The starting design was a 70-residue minibinder modelled against a strand of its target, an RNA 2',3'-cyclic phosphodiesterase from Coriobacteriia.

Target sequence: MRTFIALDLPPDFADDAAALARRLSASMEGRFLPRDTYHLTLAFLGDVGETQLAAGTDALEAACTGASPVPLRSDGLGKFGRASDATLWLGIAPAPELEQLAARLRDELRDRDVPFDAKPFKAHLTLARRARIPHVGLPHLAFPQDDQAVAVTLYKSTLDRSGAIYKPLRTVRLGTGHAEGEDA

Starting binder: MKTFKTIAAALADYEKSPEYKALAAKGYDLDMQAAPLEGAPEGKQFMAEFKVTKGDDYNNPVATYKVILQ

Modelled complex:
Amino acid sequence: MRTFIALDLPPDFADDAAALARRLSASMEGRFLPRDTYHLTLAFLGDVGETQLAAGTDALEAACTGASPVPLRSDGLGKFGRASDATLWLGIAPAPELEQLAARLRDELRDRDVPFDAKPFKAHLTLARRARIPHVGLPHLAFPQDDQAVAVTLYKSTLDRSGAIYKPLRTVRLGTGHAEGEDA
Amino acid sequence: MKTFKTIAAALADYEKSPEYKALAAKGYDLDMQAAPLEGAPEGKQFMAEFKVTKGDDYNNPVATYKVILQ
Repeated sequence: MRTFIALDLPPDFADDAAALARRLSASMEGRFLPRDTYHLTLAFLGDVGETQLAAGTDALEAACTGASPVPLRSDGLGKFGRASDATLWLGIAPAPELEQLAARLRDELRDRDVPFDAKPFKAHLTLARRARIPHVGLPHLAFPQDDQAVAVTLYKSTLDRSGAIYKPLRTVRLGTGHAEGEDA
Repeated sequence: MKTFKTIAAALADYEKSPEYKALAAKGYDLDMQAAPLEGAPEGKQFMAEFKVTKGDDYNNPVATYKVILQ
């Protein structure tokens, strides 16, 4: 079961990012991702069994206990890979809350022997894959307004012929001030 | 800081340098990030930073090259 843990985007930030992506898609070739797949990956666990999934869920809950909401401030556009075959992304500015949450999550996963991609954390929102950076200048761009993320979700990921399909398995809210459940 | 109209022109300028050629021969990656230039009209001018990285270590590039896109 392929899984990852991600910071969920607030709706207005996701809408602004989708608008940015639509403007970019008129200027360059690439497979632009659907808005409903937008997320900020904190840890990619890969293909895990049920025991590792349960431990990953425990790590998610432990990492989010007492964690603050995460400021989201766009930090320009970037690419990974070659200009002729790139991953295009929206940068997310460093923030102590984001760096601490990502580091805490990785420590909790490590302590529970849950595998994850150990590449250094780089906060970004993937907009397109297999993008070709244009030979012409960039269009006029409007970047997302500053916002906050208030939830972290463990997702199951499956590949379909139309792209990746993400199923939420466990969501934890940030900034509640309580580690225990609340009476409704 | 040099100014270019396009990412492609800036990339070509960096790729001709002896510094970049030596690093590319080692198989290091070249990543890029461009953000709005402070004080410029929104969406008009960008500061682009090219980063040469080893093993996807984006926080500790072995070299950087900064340009203005306008």

The binder's first strand paired with the target's, with M32 and A34 making backbone hydrogen bonds to target K79 and L77. On one flank, binder I7, P36 and F46 covered a hydrophobic patch formed by target I133, L138 and F143. On the other, the binder loop from D56 to N59 lay along target K119 to K122. All structures and outcomes here were computed by a predictive model, and real binding may differ.

## Trial 1: L30→Q/P36→F

In the L30→Q/P36→F mutant, predicted binding was greatly diminished, so the starting design remained the reference, the best variant so far. In the first strand, L30 had bonded to target K79 through its backbone, and P36 had rested on target F143. The variant could not be placed reliably, and neither change could be blamed alone.

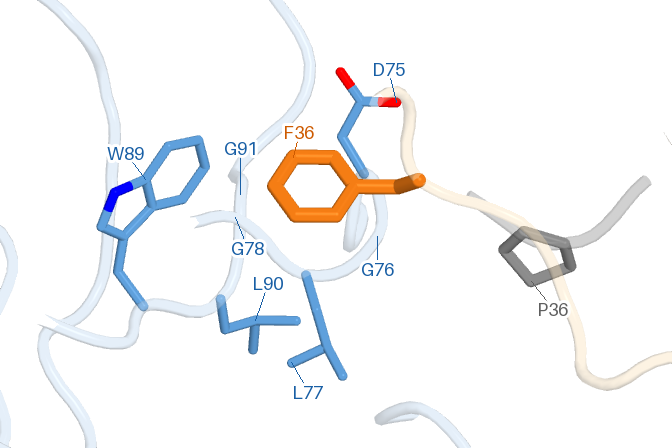
P36→F laid onto the earlier pose near target G76, L77 and W89, with the old side chain gray, the new one orange and target residues blue. In every panel, a dashed line is a polar contact in that particular model; the text follows the consensus of the predictions, so the two can differ.

## Trial 2: Q33→V

By the model's reckoning, Q33→V made a far weaker binder than the reference. Q33 had hydrogen-bonded to target D75 and K122 while lying against G78 and W89. Valine's short, nonpolar side chain cannot make such bonds, which probably explained why no dependable complex emerged.

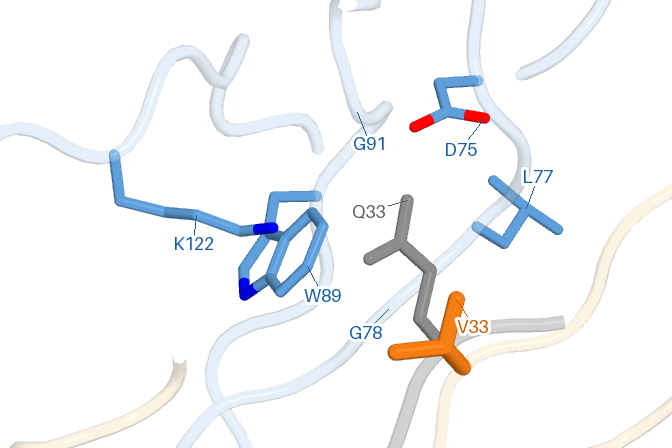
Q33→V beside target D75, W89 and K122.

## Trial 3: F46→Y

When F46→Y was applied, computed binding went up. On the second strand, F46 had touched target L138 and F143. Tyrosine kept the F143 contact and added a hydrogen bond to the backbone of target L141, which may have outweighed the loss of a bond between binder Q33 and target D75. The change was carried forward.

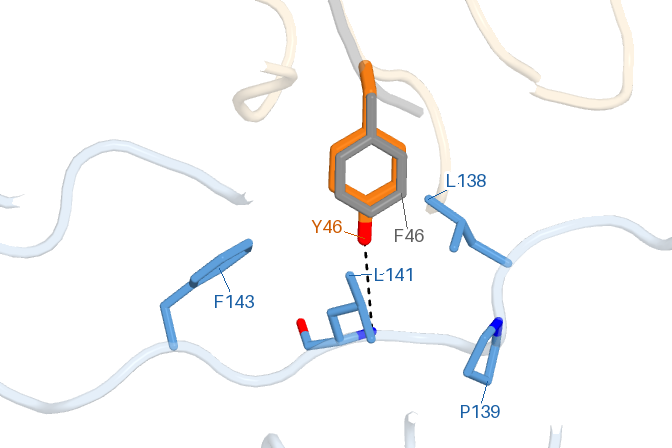
F46→Y among target L138, L141 and F143.

## Trial 4: T6→Y/D56→Y

The predicted affinity conferred by T6→Y/D56→Y trailed far behind that of the reference. T6 had leaned on target H135 and V136, and D56 had formed a salt bridge with target K119. Added bulk in these binder loops or the lost charge could have been responsible, but the variant's placement was too uncertain to tell.

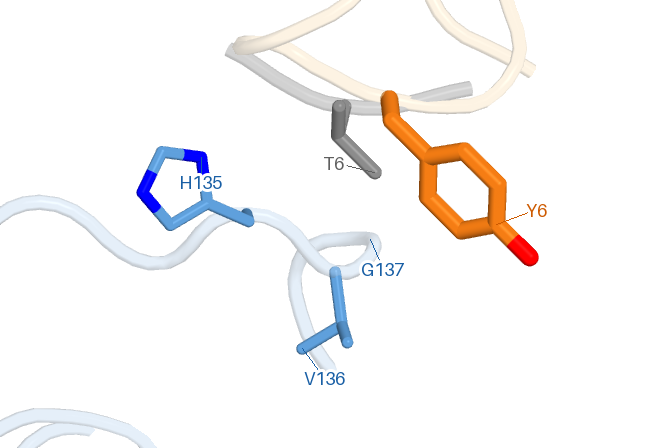
T6→Y near target H135, V136 and G137.

## Trial 5: T6→S/A34→L

The modelled effect of T6→S/A34→L was to weaken binding severely. Serine removed a methyl group beside target H135 and V136, while leucine enlarged a strand residue paired with target L77. Crowding of that pairing was plausible, though there was no trustworthy complex to confirm it.

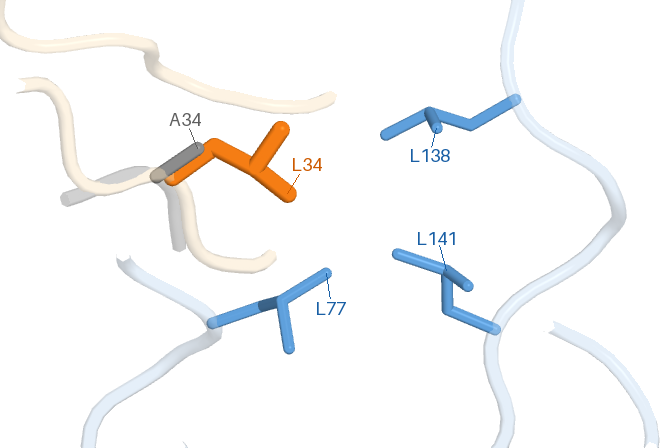
A34→L near target L77, L138 and L141.

## Trial 6: D56→E/Y58→E

The D56→E/Y58→E mutant showed sharply diminished binding in the prediction, with no well-defined placement. Position 56 kept the charge that had paired with target K119, on a longer chain. Position 58 lost the ring that had lain against target F80 and K122, a surface glutamate mimics poorly. Either change could have contributed.

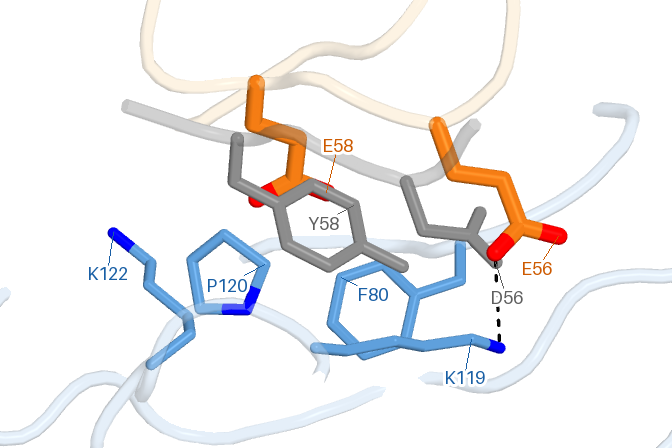
D56→E and Y58→E with target F80, K119 and K122.

## Trial 7: A35→R/E49→D

The model judged A35→R/E49→D a far stronger binder than the reference. In the first strand, A35 had only grazed target G76, whereas arginine formed a salt bridge with target D75, despite the like charge of K122 nearby. Binder Q33 also regained its bond to that aspartate. Position 49, on the second strand, had no lasting target contact before or after, so the salt bridge was a plausible cause, though it was not isolated. Both changes were kept.

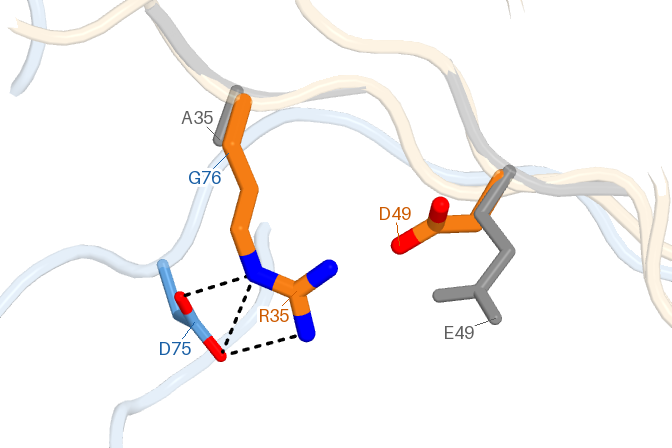
A35→R and E49→D, with target D75 and G76.

## Trial 8: Q33→W

With Q33→W in place, expected binding fell steeply. Tryptophan still met target W89 and bonded to the backbone of D75, but lost the bonds to the D75 and K122 side chains. Binder R35 also lost its salt bridge, suggesting that the large ring disrupted the surrounding polar network.

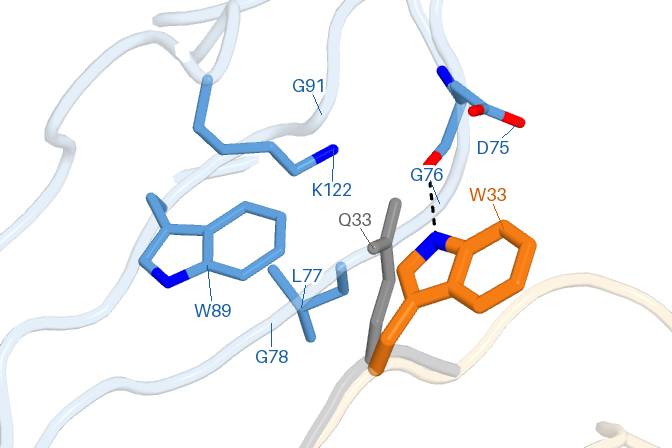
Q33→W among target D75, G76, W89 and K122.

## Trial 9: A34→Y

The computed affinity with A34→Y was far below that of the reference. Tyrosine preserved the backbone bond to target L77 and added packing against L77, L138 and L141, while binder Y46 lost contact with target L138. The contacts did not clearly explain so large a loss, although the site may have been too tight for a ring.

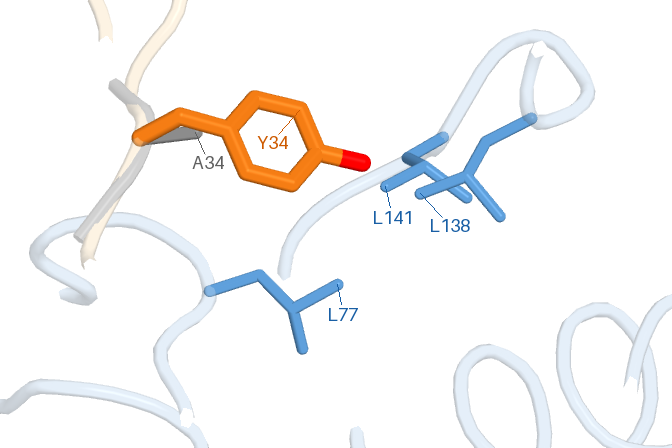
A34→Y beside target L77, L138 and L141.

## Trial 10: Q33→M/N59→T

What Q33→M/N59→T did to predicted binding was weaken it greatly. Methionine retained only the contact with target W89, and threonine lacked asparagine's bond to the backbone of target F121. Binder Y58 also left target K122. Bonds gained from binder Y46 to the backbone of target P139 and L141 apparently could not compensate.

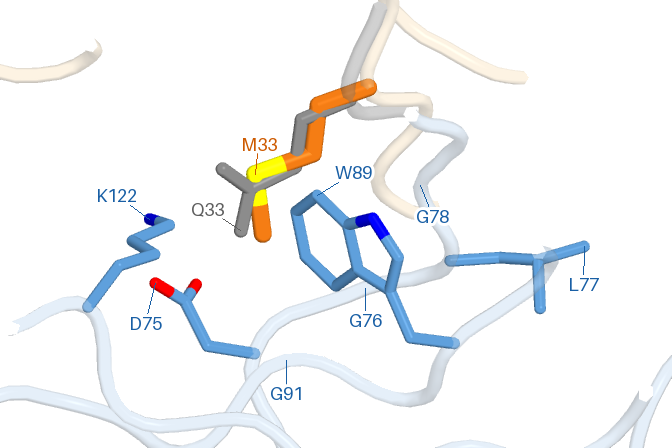
Q33→M near target D75, W89 and K122.

## Trial 11: M47→L

In the M47→L mutant, modelled binding was essentially preserved. Neither side chain at this second-strand position engaged the target consistently, which fitted the neutral result. The reference kept methionine.

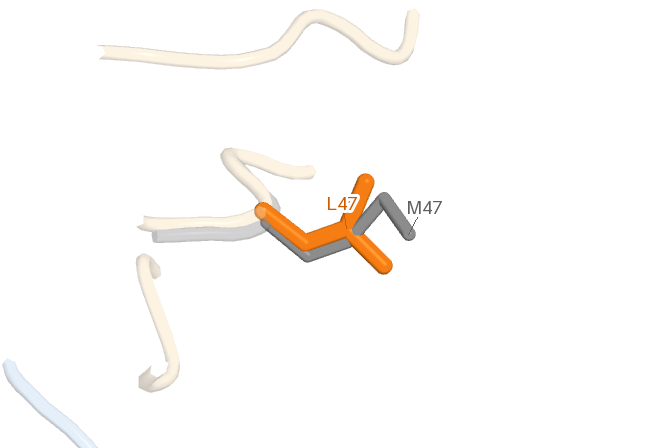
M47→L, with no target residue close enough to be drawn.

## Trial 12: I7→Q/P36→Y

According to the model, I7→Q/P36→Y bound far more weakly than the reference. I7, in the first helix, had contacted target I133 and L138, and P36 had met target F143. A polar amide might suit this greasy patch poorly, and tyrosine lacks proline's compact rigidity, but the variant's position was too doubtful to test either idea.

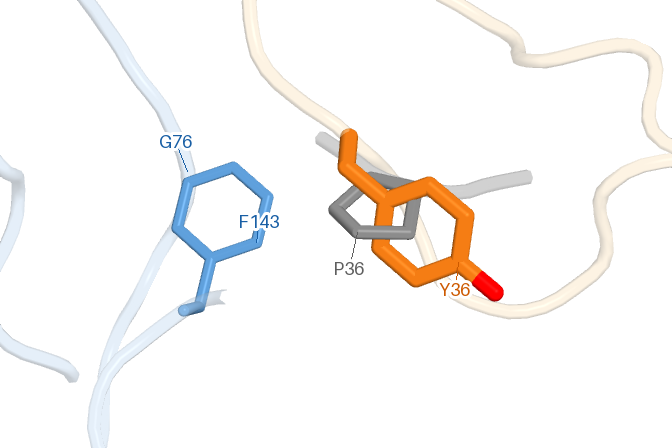
P36→Y laid onto the earlier pose, near target G76 and F143.

## Trial 13: L11→E/Q45→V

Once L11→E/Q45→V was introduced, predicted binding rose. L11, in the first helix, had merely brushed target A83. Glutamate formed a salt bridge with target K79, lay against R82 and A83, and bonded to the A83 backbone. Loop position 45 had no stable target contact in either form. An acid plausibly suited this basic surface, but the changes were tested only together, and both entered the reference.

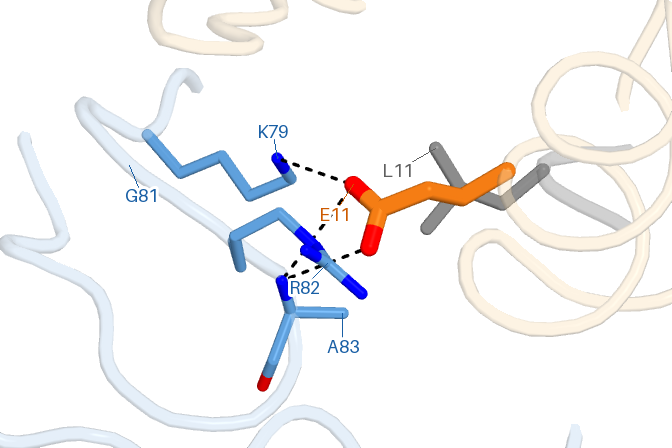
L11→E beside target K79, R82 and A83.

## Trial 14: M32→Y/P36→K

The expected affinity of M32→Y/P36→K fell far short of the reference's. Tyrosine maintained the backbone pairing with target K79, but lysine gave up proline's contact with target F143. Binder I7 and Y46 also came away from the hydrophobic patch, a loss that new contacts from binder D29, G55 and D56 seemingly did not offset.

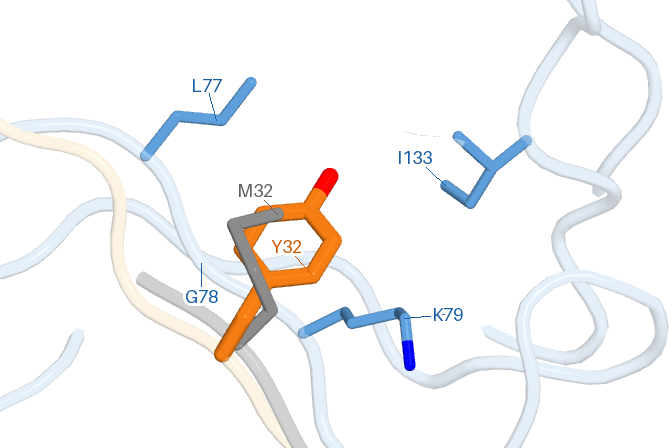
M32→Y near target G78, K79 and I133.

## Trial 15: I7→M/Q33→L

The model rated I7→M/Q33→L a weaker binder than the reference. Methionine still reached target I133 and L138. Leucine nestled against target G76, L77 and W89 but made none of glutamine's hydrogen bonds, a possible source of the decline. Binder Y46 also parted from target F143, and binder D56 lost its salt bridge to target K119.

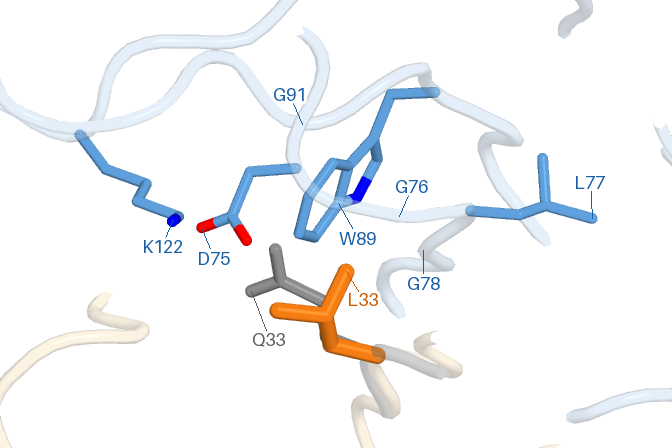
Q33→L among target D75, G76, L77 and W89.

## Trial 16: I7→V/Y20→R

When I7→V/Y20→R was applied, computed binding stayed about level. The smaller valine held target I133 but no longer reached L138. In the second helix, Y20 had scarcely met target R82, and arginine made no persistent contact. Neither change was retained.

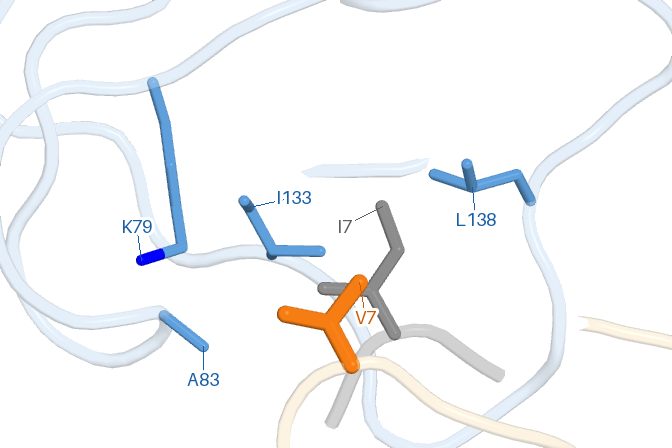
I7→V near target I133 and L138.

## The resulting design

The best design combined F46→Y, A35→R/E49→D and L11→E/Q45→V. Its interface was modelled with confidence, and its predicted binding far exceeded that of the start.

Final binder: MKTFKTIAAAEADYEKSPEYKALAAKGYDLDMQARPLEGAPEGKVYMADFKVTKGDDYNNPVATYKVILQ

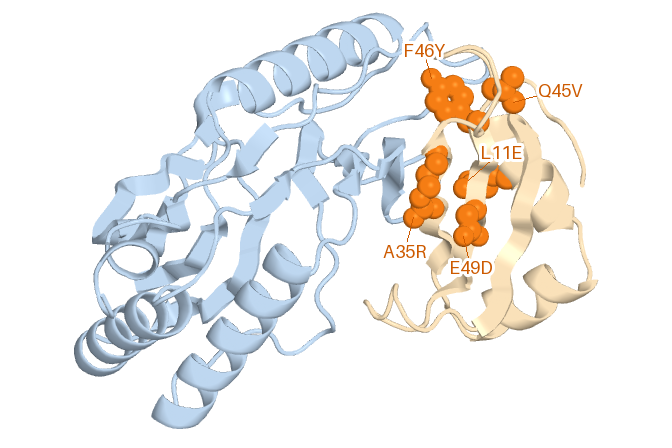
The final complex, with the target pale blue, the binder pale orange and side chains that differ from the start as orange spheres.

The predictions favored a binder strand paired with target L77 and K79, with glutamine at 33 to bond to target D75 and K122, and a small alanine at 34. The target's hydrophobic patch was best served by an aliphatic residue at binder position 7, proline at 36 and tyrosine at 46, although that tyrosine's hydrogen bond was absent from the final complex.

Around this core, the favored design matched charges, with binder R35, E11, E15 and D56 facing target D75, K79, R82 and K119, respectively. Binder Y58 supplied a ring against target F80 and W89, and binder N59 bonded to the backbone of target F121. The predictions argued against hydrophobic replacements at 33, bulk at 34 and, on the evidence of paired changes only, replacing the proline at 36.